The starting design is an 82-residue helical minibinder aimed at TraP, a bacterial protein. It lays its first two helices across the target's strands. Every structure and outcome here comes from a computer prediction, not a lab measurement.

Target sequence: MSGPTMAPVDGRRELKPEGHELLLIANESRLLDKVVNGAWQSNYIGSRGGLPKGLYDLTGAERPGKTGATKSFEGNVLHVDKKHVYQLQSNDKGKSNMVRHDLSLYKSPPDIGSMTKVDYVRGAGQVVGREQTLER

Starting design: SEEEEEEEVKRLIIDFFDLLLDDEGDYFESPEDLASRAFRYAMILMEKRGIRISEKQRERLYRYALREAKKKVKRKKKKEKQ

The two are predicted to dock like this:
């Protein structure tokens, strides 16, 4: 038994695969929920930061670097981890409009809630526009 | 007070229910799962606030969470049939 559909687990029979991550923004807080060793582990990771309330499937984010996209993505930084920056698109509705970028595209990790724009040419991304980073 | 703390936890639980039910029905096949998840999130926030919830309070609050989860899941299933 595998995958998220019918598997029984301790009062909830179907879990997402190992490593699946959700970000919850509610009650003025950000919580990260991740599947670790077959169970959800939940952690408080910070205040809301001006981001819209919602449940965000981080694992399901669009990945332009992998798809070879030639496209611009603009919107607020939703979440940052060790490898990726997750961005909520400004002009779209719902969680299906979430995009993740390689953290290596940024000179330094961007602030949660800040605006960012990333242009891709055949999957090669470049952060563009003005960033208020004082890195040297 | 204990009563004020429990009212705050109930508010947190309901807000987490609204979040979970609005976005991903596929993750929550039972009221028990919905209740336990929302309760866990509420407890994490109370811990962050430095507020200790006793074991007896936890039992009452989980029963509350379960009762309310059953109502909300029942309403959601009814809407899906219509």
């Amino acid at each position: 038994m595998s995958g998220p559909t019918m598997a029984p687990v301790d009062g909830r029979r179907e879990l997402k695969p190992e490593g699946h991550e959700l970000l919850l923004i509610a009650n003025e807080s950000r919580l990260l929920d991740k599947v670790v060793n077959g169970a959800w582990q939940s952690n408080y990771i910070g205040s809301r930061g001006g981001l819209p309330k919602g449940l965000y499937d981080l694992t399901g984010a669009e990945r332009p670097g992998k798809t070879g996209a030639t496209k611009s993505f603009e919107g607020n930084v939703l979440h940052v981890d060790k490898k990726h920056v997750y961005q909520l698109q400004s002009n779209d509705k719902g969680k299906s409009n979430m995009v993740r970028h390689d953290l290596s595209l940024y000179k330094s990790p961007p602030d949660i809630g800040s605006m960012t724009k990333v242009d891709y040419v055949r999957g090669a991304g470049q952060v563009v526009g003005r960033e208020q980073t004082l890195e040297r | 007070s204990e009563e004020e703390e429990e009212e705050e936890v109930k508010r947190l639980i309901i807000d987490f229910f609204d979040l979970l039910l609005d976005d991903e029905g596929d993750y929550f096949e039972s009221p028990e799962d919905l209740a336990s998840r929302a309760f866990r999130y509420a407890m994490i926030l109370m811990e962050k606030r430095g507020i200790r919830i006793s074991e007896k309070q936890r039992e009452r609050l989980y029963r509350y969470a379960l009762r309310e989860a059953k109502k909300k899941v029942k309403r959601k299933k009814k809407k899906e049939k219509q």

From the binder's helix 1, Leu12 and Asp15 meet target Asn27, Phe16 covers target Ala26 and Leu31, and Leu19 rests on target Leu24 and Lys53 through Leu55. From helix 2, Tyr41 lies over target Leu24 and Leu31 and hydrogen-bonds to target Asp33, while Ile44, Leu45 and Lys48 gather around target Tyr44. This design is the first running best.

## Variant 1

With p.Leu12Phe + p.Leu20Trp + p.Glu24Trp + p.Asp26Ser, binding drops sharply, per the model. The binder's Trp24 reaches target Leu55 and Asp57, but its Phe12 only grazes target Asn27, which leucine lay firmly against. The binder shifts, pulling its Phe16 off target Leu31 and its Leu19 off target Leu24. The added aromatic bulk seems to cost more packing than it brings.

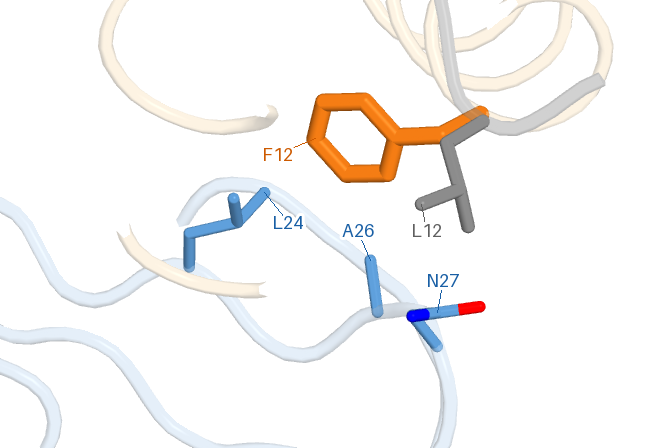
p.Leu12Phe near target Leu24, Ala26 and Asn27, with the old binder overlaid on the new pose (old side chain gray, new orange, target residues blue). Each close-up shows one of several predicted models, with close polar atoms joined by dashes; some don't hold up in repeat predictions, and the text doesn't count them.

## Variant 2

Against the running best, p.Leu12Gln + p.Leu20Tyr + p.Tyr27Glu + p.Leu45Gln loses heavily on predicted binding. No reliable pose emerges. The binder's Leu12 and Leu45 had leaned on target Asn27 and Tyr44, and its Tyr27 on target Lys16 and Leu22. Making all three more polar may weaken the nonpolar packing, though no single edit can be blamed.

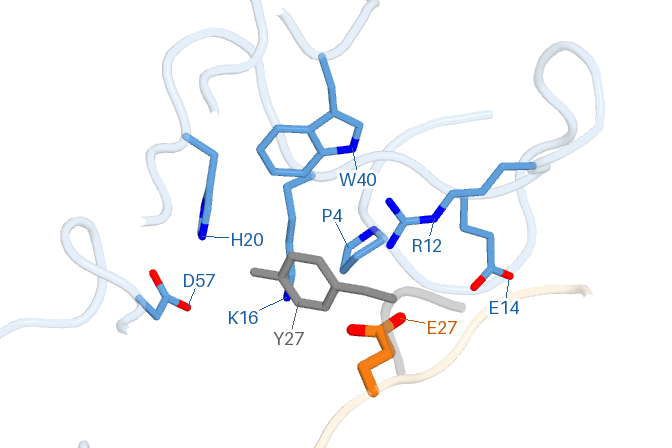
p.Tyr27Glu overlaid on the earlier pose, near target Lys16, His20 and Asp57.

## Variant 3

The p.Leu19Tyr + p.Tyr41Met + p.Leu45Ala variant is expected to bind far less avidly than the running best. The model cannot place it with confidence. Binder Leu19 and Tyr41 both covered target Leu24, so that hydrophobic patch is disturbed from both helices. Methionine also lacks the hydroxyl that bonded to target Asp33.

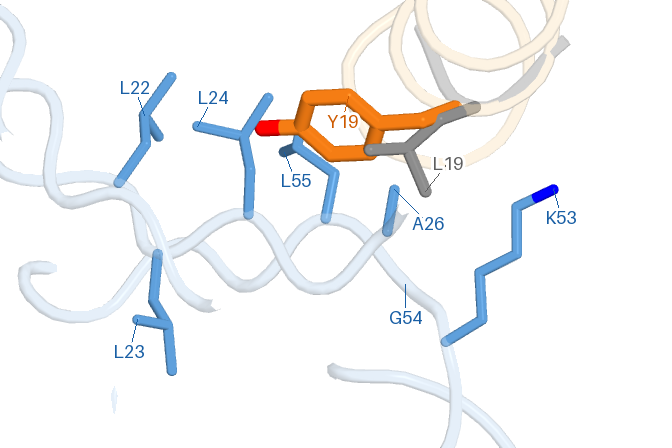
p.Leu19Tyr overlaid on the earlier pose, near target Leu24, Gly54 and Leu55.

## Variant 4

Once p.Leu19Tyr + p.Leu20Phe + p.Leu45Met is made, the binder is predicted to grip much more loosely than the running best. Its placement is uncertain, even with its Tyr41 intact. All three replacements can make nonpolar contacts, so the trouble may be shape: rings in helix 1 could crowd target Leu24 and Leu55.

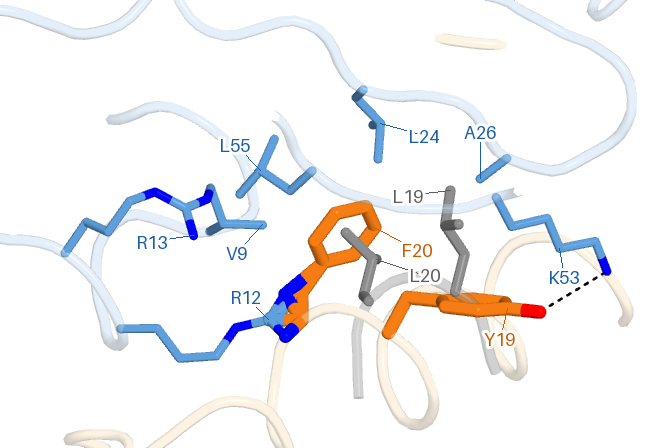
p.Leu19Tyr and p.Leu20Phe, with target Leu24, Ala26, Lys53 and Leu55.

## Variant 5

With p.Leu12Ile + p.Phe16Met + p.Asp33Ala, modelled binding falls steeply. Binder Ile12 still meets target Asn27, but binder Met16 sits on target Leu24, leaving the Ala26 and Leu31 surface that phenylalanine covered. The pose moves, and the binder's Leu45 leaves target Tyr44. A flexible methionine may hold the helix in place less well than a rigid ring.

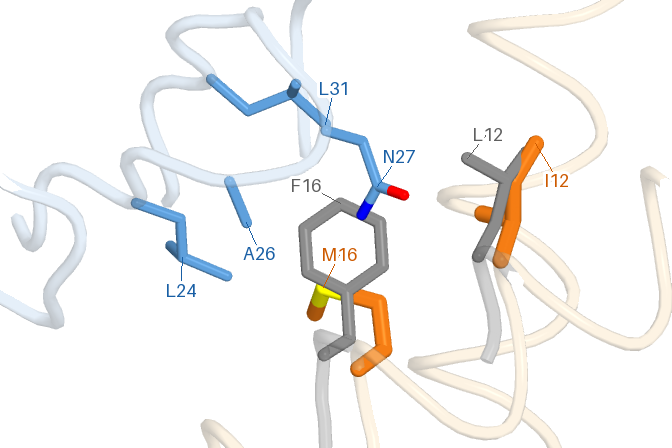
p.Phe16Met and p.Leu12Ile, with target Leu24, Ala26, Asn27 and Leu31.

## Variant 6

Next to the running best, p.Asp15Asn + p.Leu19Arg + p.Ile44Arg loses badly on computed binding. There is no dependable pose to inspect. The binder gives up the charge that paired its Asp15 with target Lys53, and the arginines bring positive charge where nonpolar side chains met target Leu24 and Tyr44. Burying those charges would probably be costly.

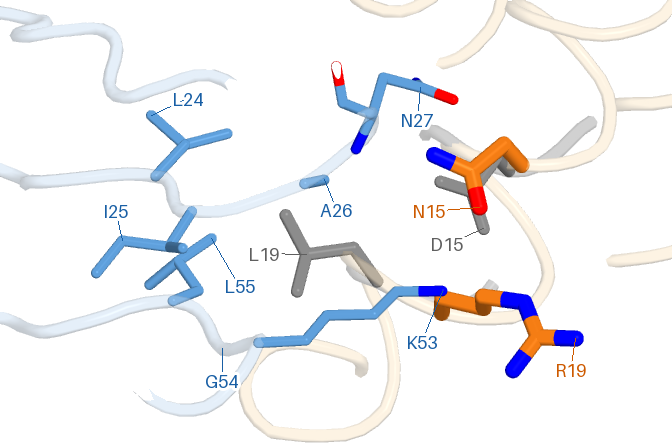
p.Leu19Arg and p.Asp15Asn overlaid on the earlier pose, near target Leu24, Asn27 and Lys53.

## Variant 7

The p.Tyr27Glu + p.Glu29Ser + p.Ile44Thr + p.Lys48Ala variant is predicted to bind more avidly than the running best. In helix 2, the binder's Thr44 adds target Asn43 to the contacts isoleucine made, and its Ala48 still touches target Tyr44. Its Glu27 gives up tyrosine's contacts and only brushes target Arg13.

The binder resettles, bringing its Phe16 onto target Asn27 and its Leu45 onto target Leu31. Smaller side chains may let helix 2 sit closer, but the credit belongs to the set. All four edits carry forward into the new running best.

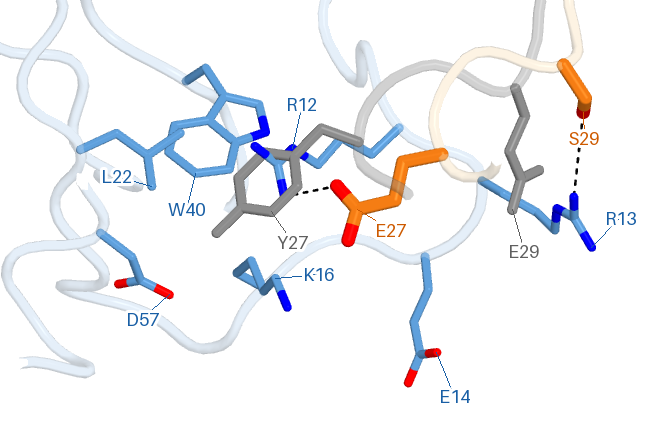
p.Tyr27Glu and p.Glu29Ser, with target Arg13, Glu14, Lys16, Leu22 and Asp57.

## Variant 8

After p.Leu19Ala + p.Arg37Gln + p.Leu45Arg, the binder is expected to grip far more loosely than the running best. The model finds no convincing placement. Binder Leu45 was nestled among target Ser29, Leu31 and Tyr44, an unpromising home for a charge, and alanine at binder position 19 is probably too short to cover target Leu24.

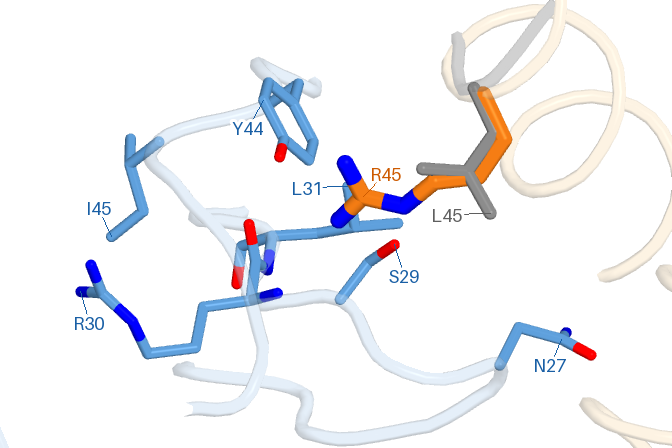
p.Leu45Arg overlaid on the earlier pose, near target Ser29, Leu31 and Tyr44.

## Variant 9

With p.Leu12Ile + p.Leu19Tyr + p.Glu24Asp + p.Leu45Met, predicted binding plunges. The pose is unresolved. Binder Glu24 had no lasting contact to lose, which points toward the leucines. Those at binder positions 19 and 45 change just as in variant 4, again suggesting that fit matters as well as hydrophobicity.

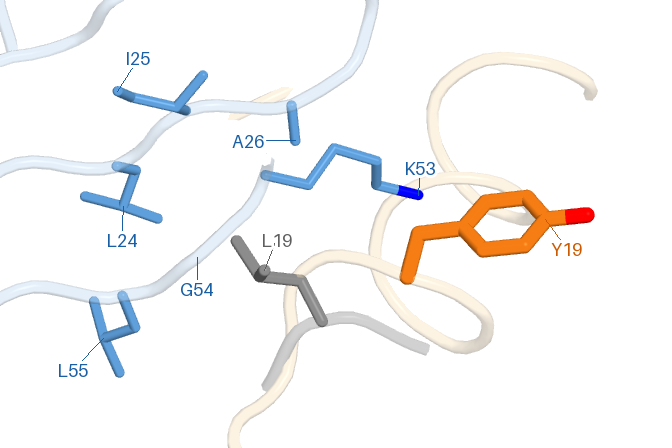
p.Leu19Tyr overlaid on the earlier pose, near target Leu24, Ala26 and Gly54.

## Variant 10

Against the running best, p.Glu24Met + p.Asp33His + p.Tyr41Ile + p.Arg58Glu is expected to lose on binding by a wide margin. Binder Ile41 keeps only target Leu24, dropping tyrosine's contacts with target Leu31, Asp33 and Ser42. Binder Met24 finds target Leu22 and Leu55, but the pose slides and the hydrogen bonds to target Asn27 break. Isoleucine apparently cannot replace tyrosine's reach and hydroxyl.

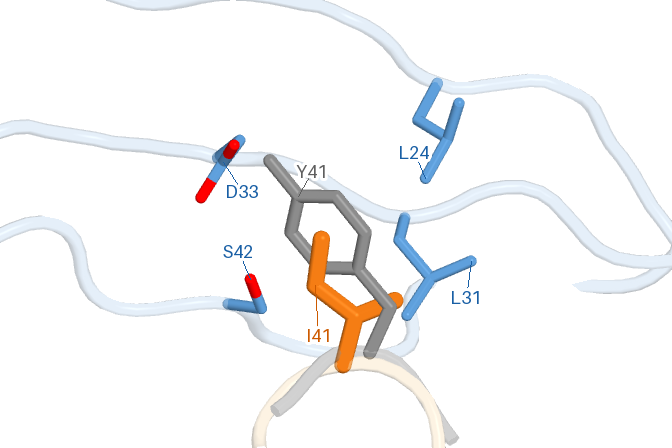
p.Tyr41Ile, with target Leu24, Leu31, Asp33 and Ser42.

## Variant 11

The p.Leu12Ile + p.Arg40Gln + p.Glu55Lys variant is predicted to bind much less avidly than the running best. The binder's Arg40 had formed a salt bridge with target Asp33, lain against target Trp40 and hydrogen-bonded to target Ser42. Shorter, neutral glutamine keeps none of this. In the shifted pose, binder Ile12 also lets go of target Asn27, so either loss could matter.

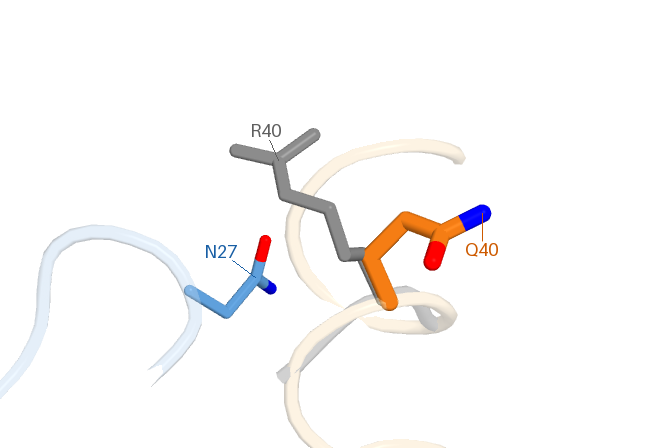
p.Arg40Gln, with the old binder overlaid on the new pose and target Asn27 drawn.

## Variant 12

Once p.Leu19Trp + p.Glu27Tyr + p.Arg37His is made, the binder is predicted to hold on far more loosely than the running best. No trustworthy pose results. Binder positions 27 and 37 were only skimming the target, so suspicion falls on tryptophan, which may not fit where leucine met target Leu24 and Gly54.

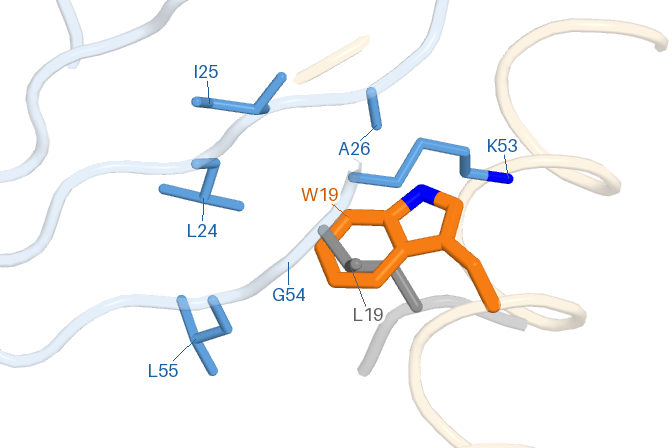
p.Leu19Trp overlaid on the earlier pose, near target Leu24, Gly54 and Leu55.

## Variant 13

With p.Asp26Glu + p.Glu55Lys + p.Tyr62Phe, binding holds steady, per the model. Helix 3 loses the contact between its Tyr62 and target Ala7, which seems dispensable. Binder position 55 stays clear of the target, so p.Glu55Lys probably did not cause the drop in variant 11. The running best is unchanged.

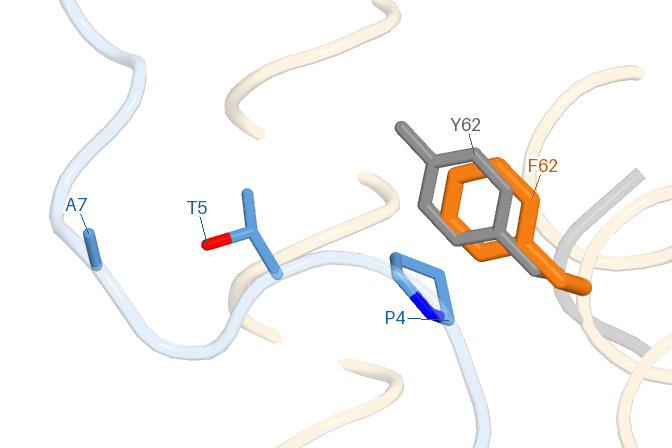
p.Tyr62Phe, with target Pro4, Thr5 and Ala7.

## Variant 14

Against the running best, p.Leu12Val + p.Glu27Lys + p.Tyr62His roughly ties on modelled binding. Binder Val12 preserves leucine's packing and backbone hydrogen bond with target Asn27, so a smaller aliphatic side chain can serve here. Reversing the charge at binder position 27 removes only a faint contact with target Arg13. These edits are not kept.

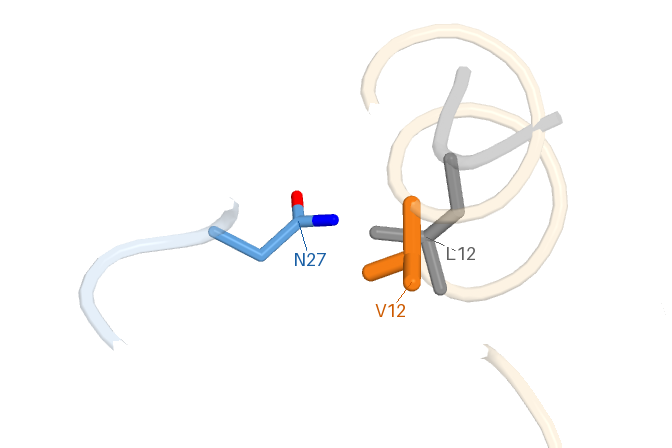
p.Leu12Val beside target Asn27.

## Variant 15

The p.Asp23Tyr + p.Phe39Leu + p.Glu59Thr variant is expected to bind about as well as the running best. Aspartate at binder position 23 touched target Leu55, and tyrosine adds target Gly54 and a hydrogen bond to the backbone of target Lys53. Helix 1 meanwhile loses its hydrogen bonds to target Asn27, perhaps cancelling the gain. The running best stands.

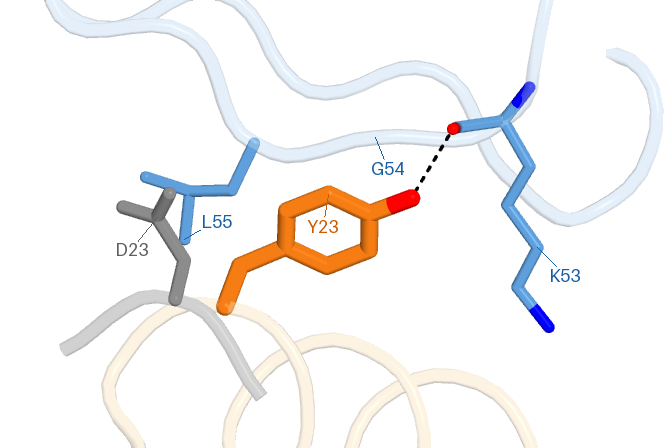
p.Asp23Tyr, with target Lys53, Gly54 and Leu55.

## Variant 16

After p.Glu27Asp + p.Glu32Thr + p.Tyr41Leu + p.Glu55Lys, the binder is expected to grip much more loosely than the running best. Where it would sit is unclear. Of the edited binder residues, only Tyr41 had substantial contacts, making it the likeliest cause. Leucine is nonpolar enough for target Leu24 and Leu31 but offers target Asp33 no hydrogen bond.

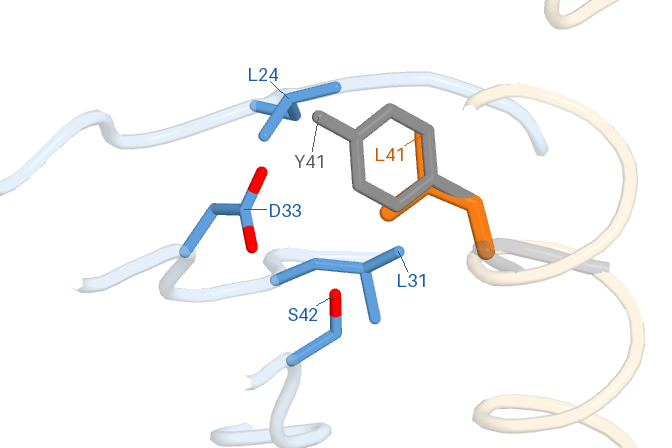
p.Tyr41Leu overlaid on the earlier pose, near target Leu24, Leu31, Asp33 and Ser42.

## Variant 17

With p.Asp15Gly + p.Asp23His + p.Asp33Ala, binding rises, per the model. Binder Gly15 forfeits the hydrogen bond to target Asn27 and the salt bridge to target Lys53. However, the binder's His23 spreads onto target Gly54, its Leu19 gains target Ala26, and its Arg40 adds a salt bridge to target Asp10.

Removing the binder's Asp33 may let the acidic target Asp10 approach more easily. That edit also appeared in variant 5, which fared poorly, so its value may depend on its companions. All three edits join the running best.

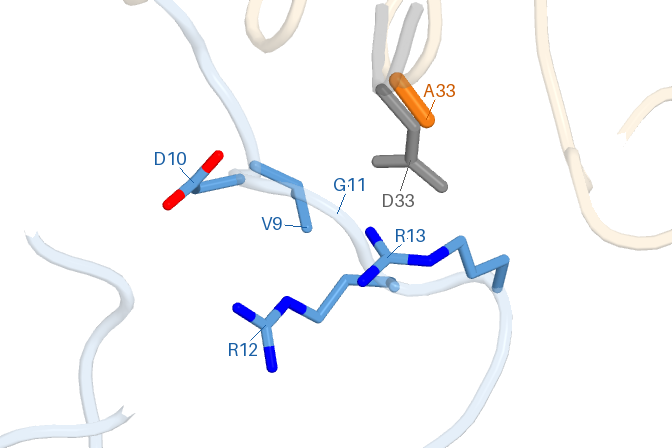
p.Asp33Ala beside the target loop from Val9 to Arg13.

## Variant 18

Against the running best, p.Leu12His + p.Arg40Gly + p.Tyr41Ala is predicted to lose heavily on binding. Binder His12 adds a hydrogen bond to target Asn27, but binder Gly40 abandons both salt bridges and binder Ala41 scarcely reaches target Leu24, Leu31 and Ser42. The pose shifts, and helix 1 loses packing too, suggesting that this helix 2 pair steadies the whole interface.

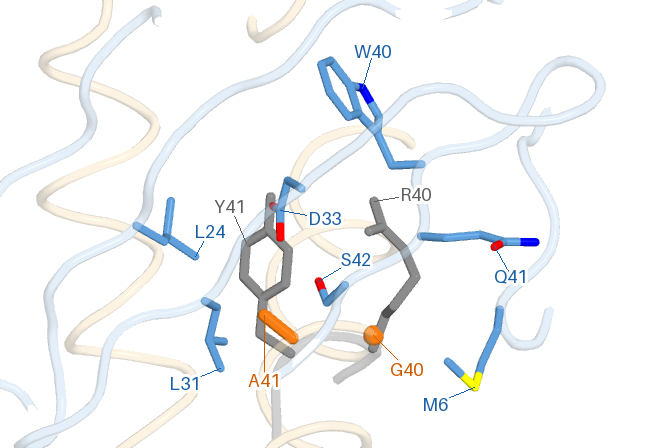
p.Tyr41Ala and p.Arg40Gly, with target Leu24, Leu31, Asp33, Trp40 and Ser42.

## The final design

The overall best is variant 17, which has a confidently modelled interface and is predicted to bind better than the start. It carries p.Asp15Gly + p.Asp23His + p.Tyr27Glu + p.Glu29Ser + p.Asp33Ala + p.Ile44Thr + p.Lys48Ala.

Final sequence: SEEEEEEEVKRLIIGFFDLLLDHEGDEFSSPEALASRAFRYAMTLMEARGIRISEKQRERLYRYALREAKKKVKRKKKKEKQ

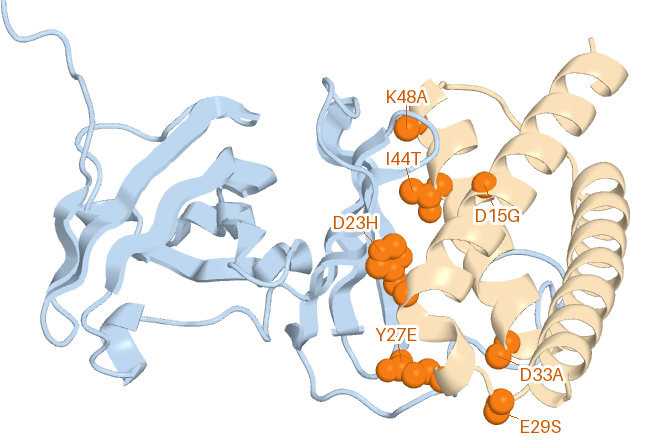
The final complex, with the target pale blue, the binder pale orange and side chains that differ from the start as orange spheres.

## What TraP wants from a binder

The predictions favor a snug nonpolar cover over target Leu24, Ala26, Leu31 and Tyr44, supplied by the binder's Phe16, Leu19, Tyr41 and Leu45. Binder position 41 appears to need both ring and hydroxyl, the latter for target Asp33. Beside it, binder position 40 suits arginine, long and positive enough to pair with target Asp10 and Asp33.

Around that core, the predictions favor leucine or valine at binder position 12, against target Asn27, and accept a ring at 23, over target Gly54 and Leu55. Small side chains at binder positions 15, 33, 44 and 48 feature in the improved designs, while the helix 3 positions tested seem to matter little.

The predictions argue against enlarging, shrinking or charging binder Leu19, and against replacing binder Phe16, Arg40, Tyr41 or Leu45. Because edits always came in groups, each preference is an inference, but every variant that altered one of those five residues is predicted to bind far worse.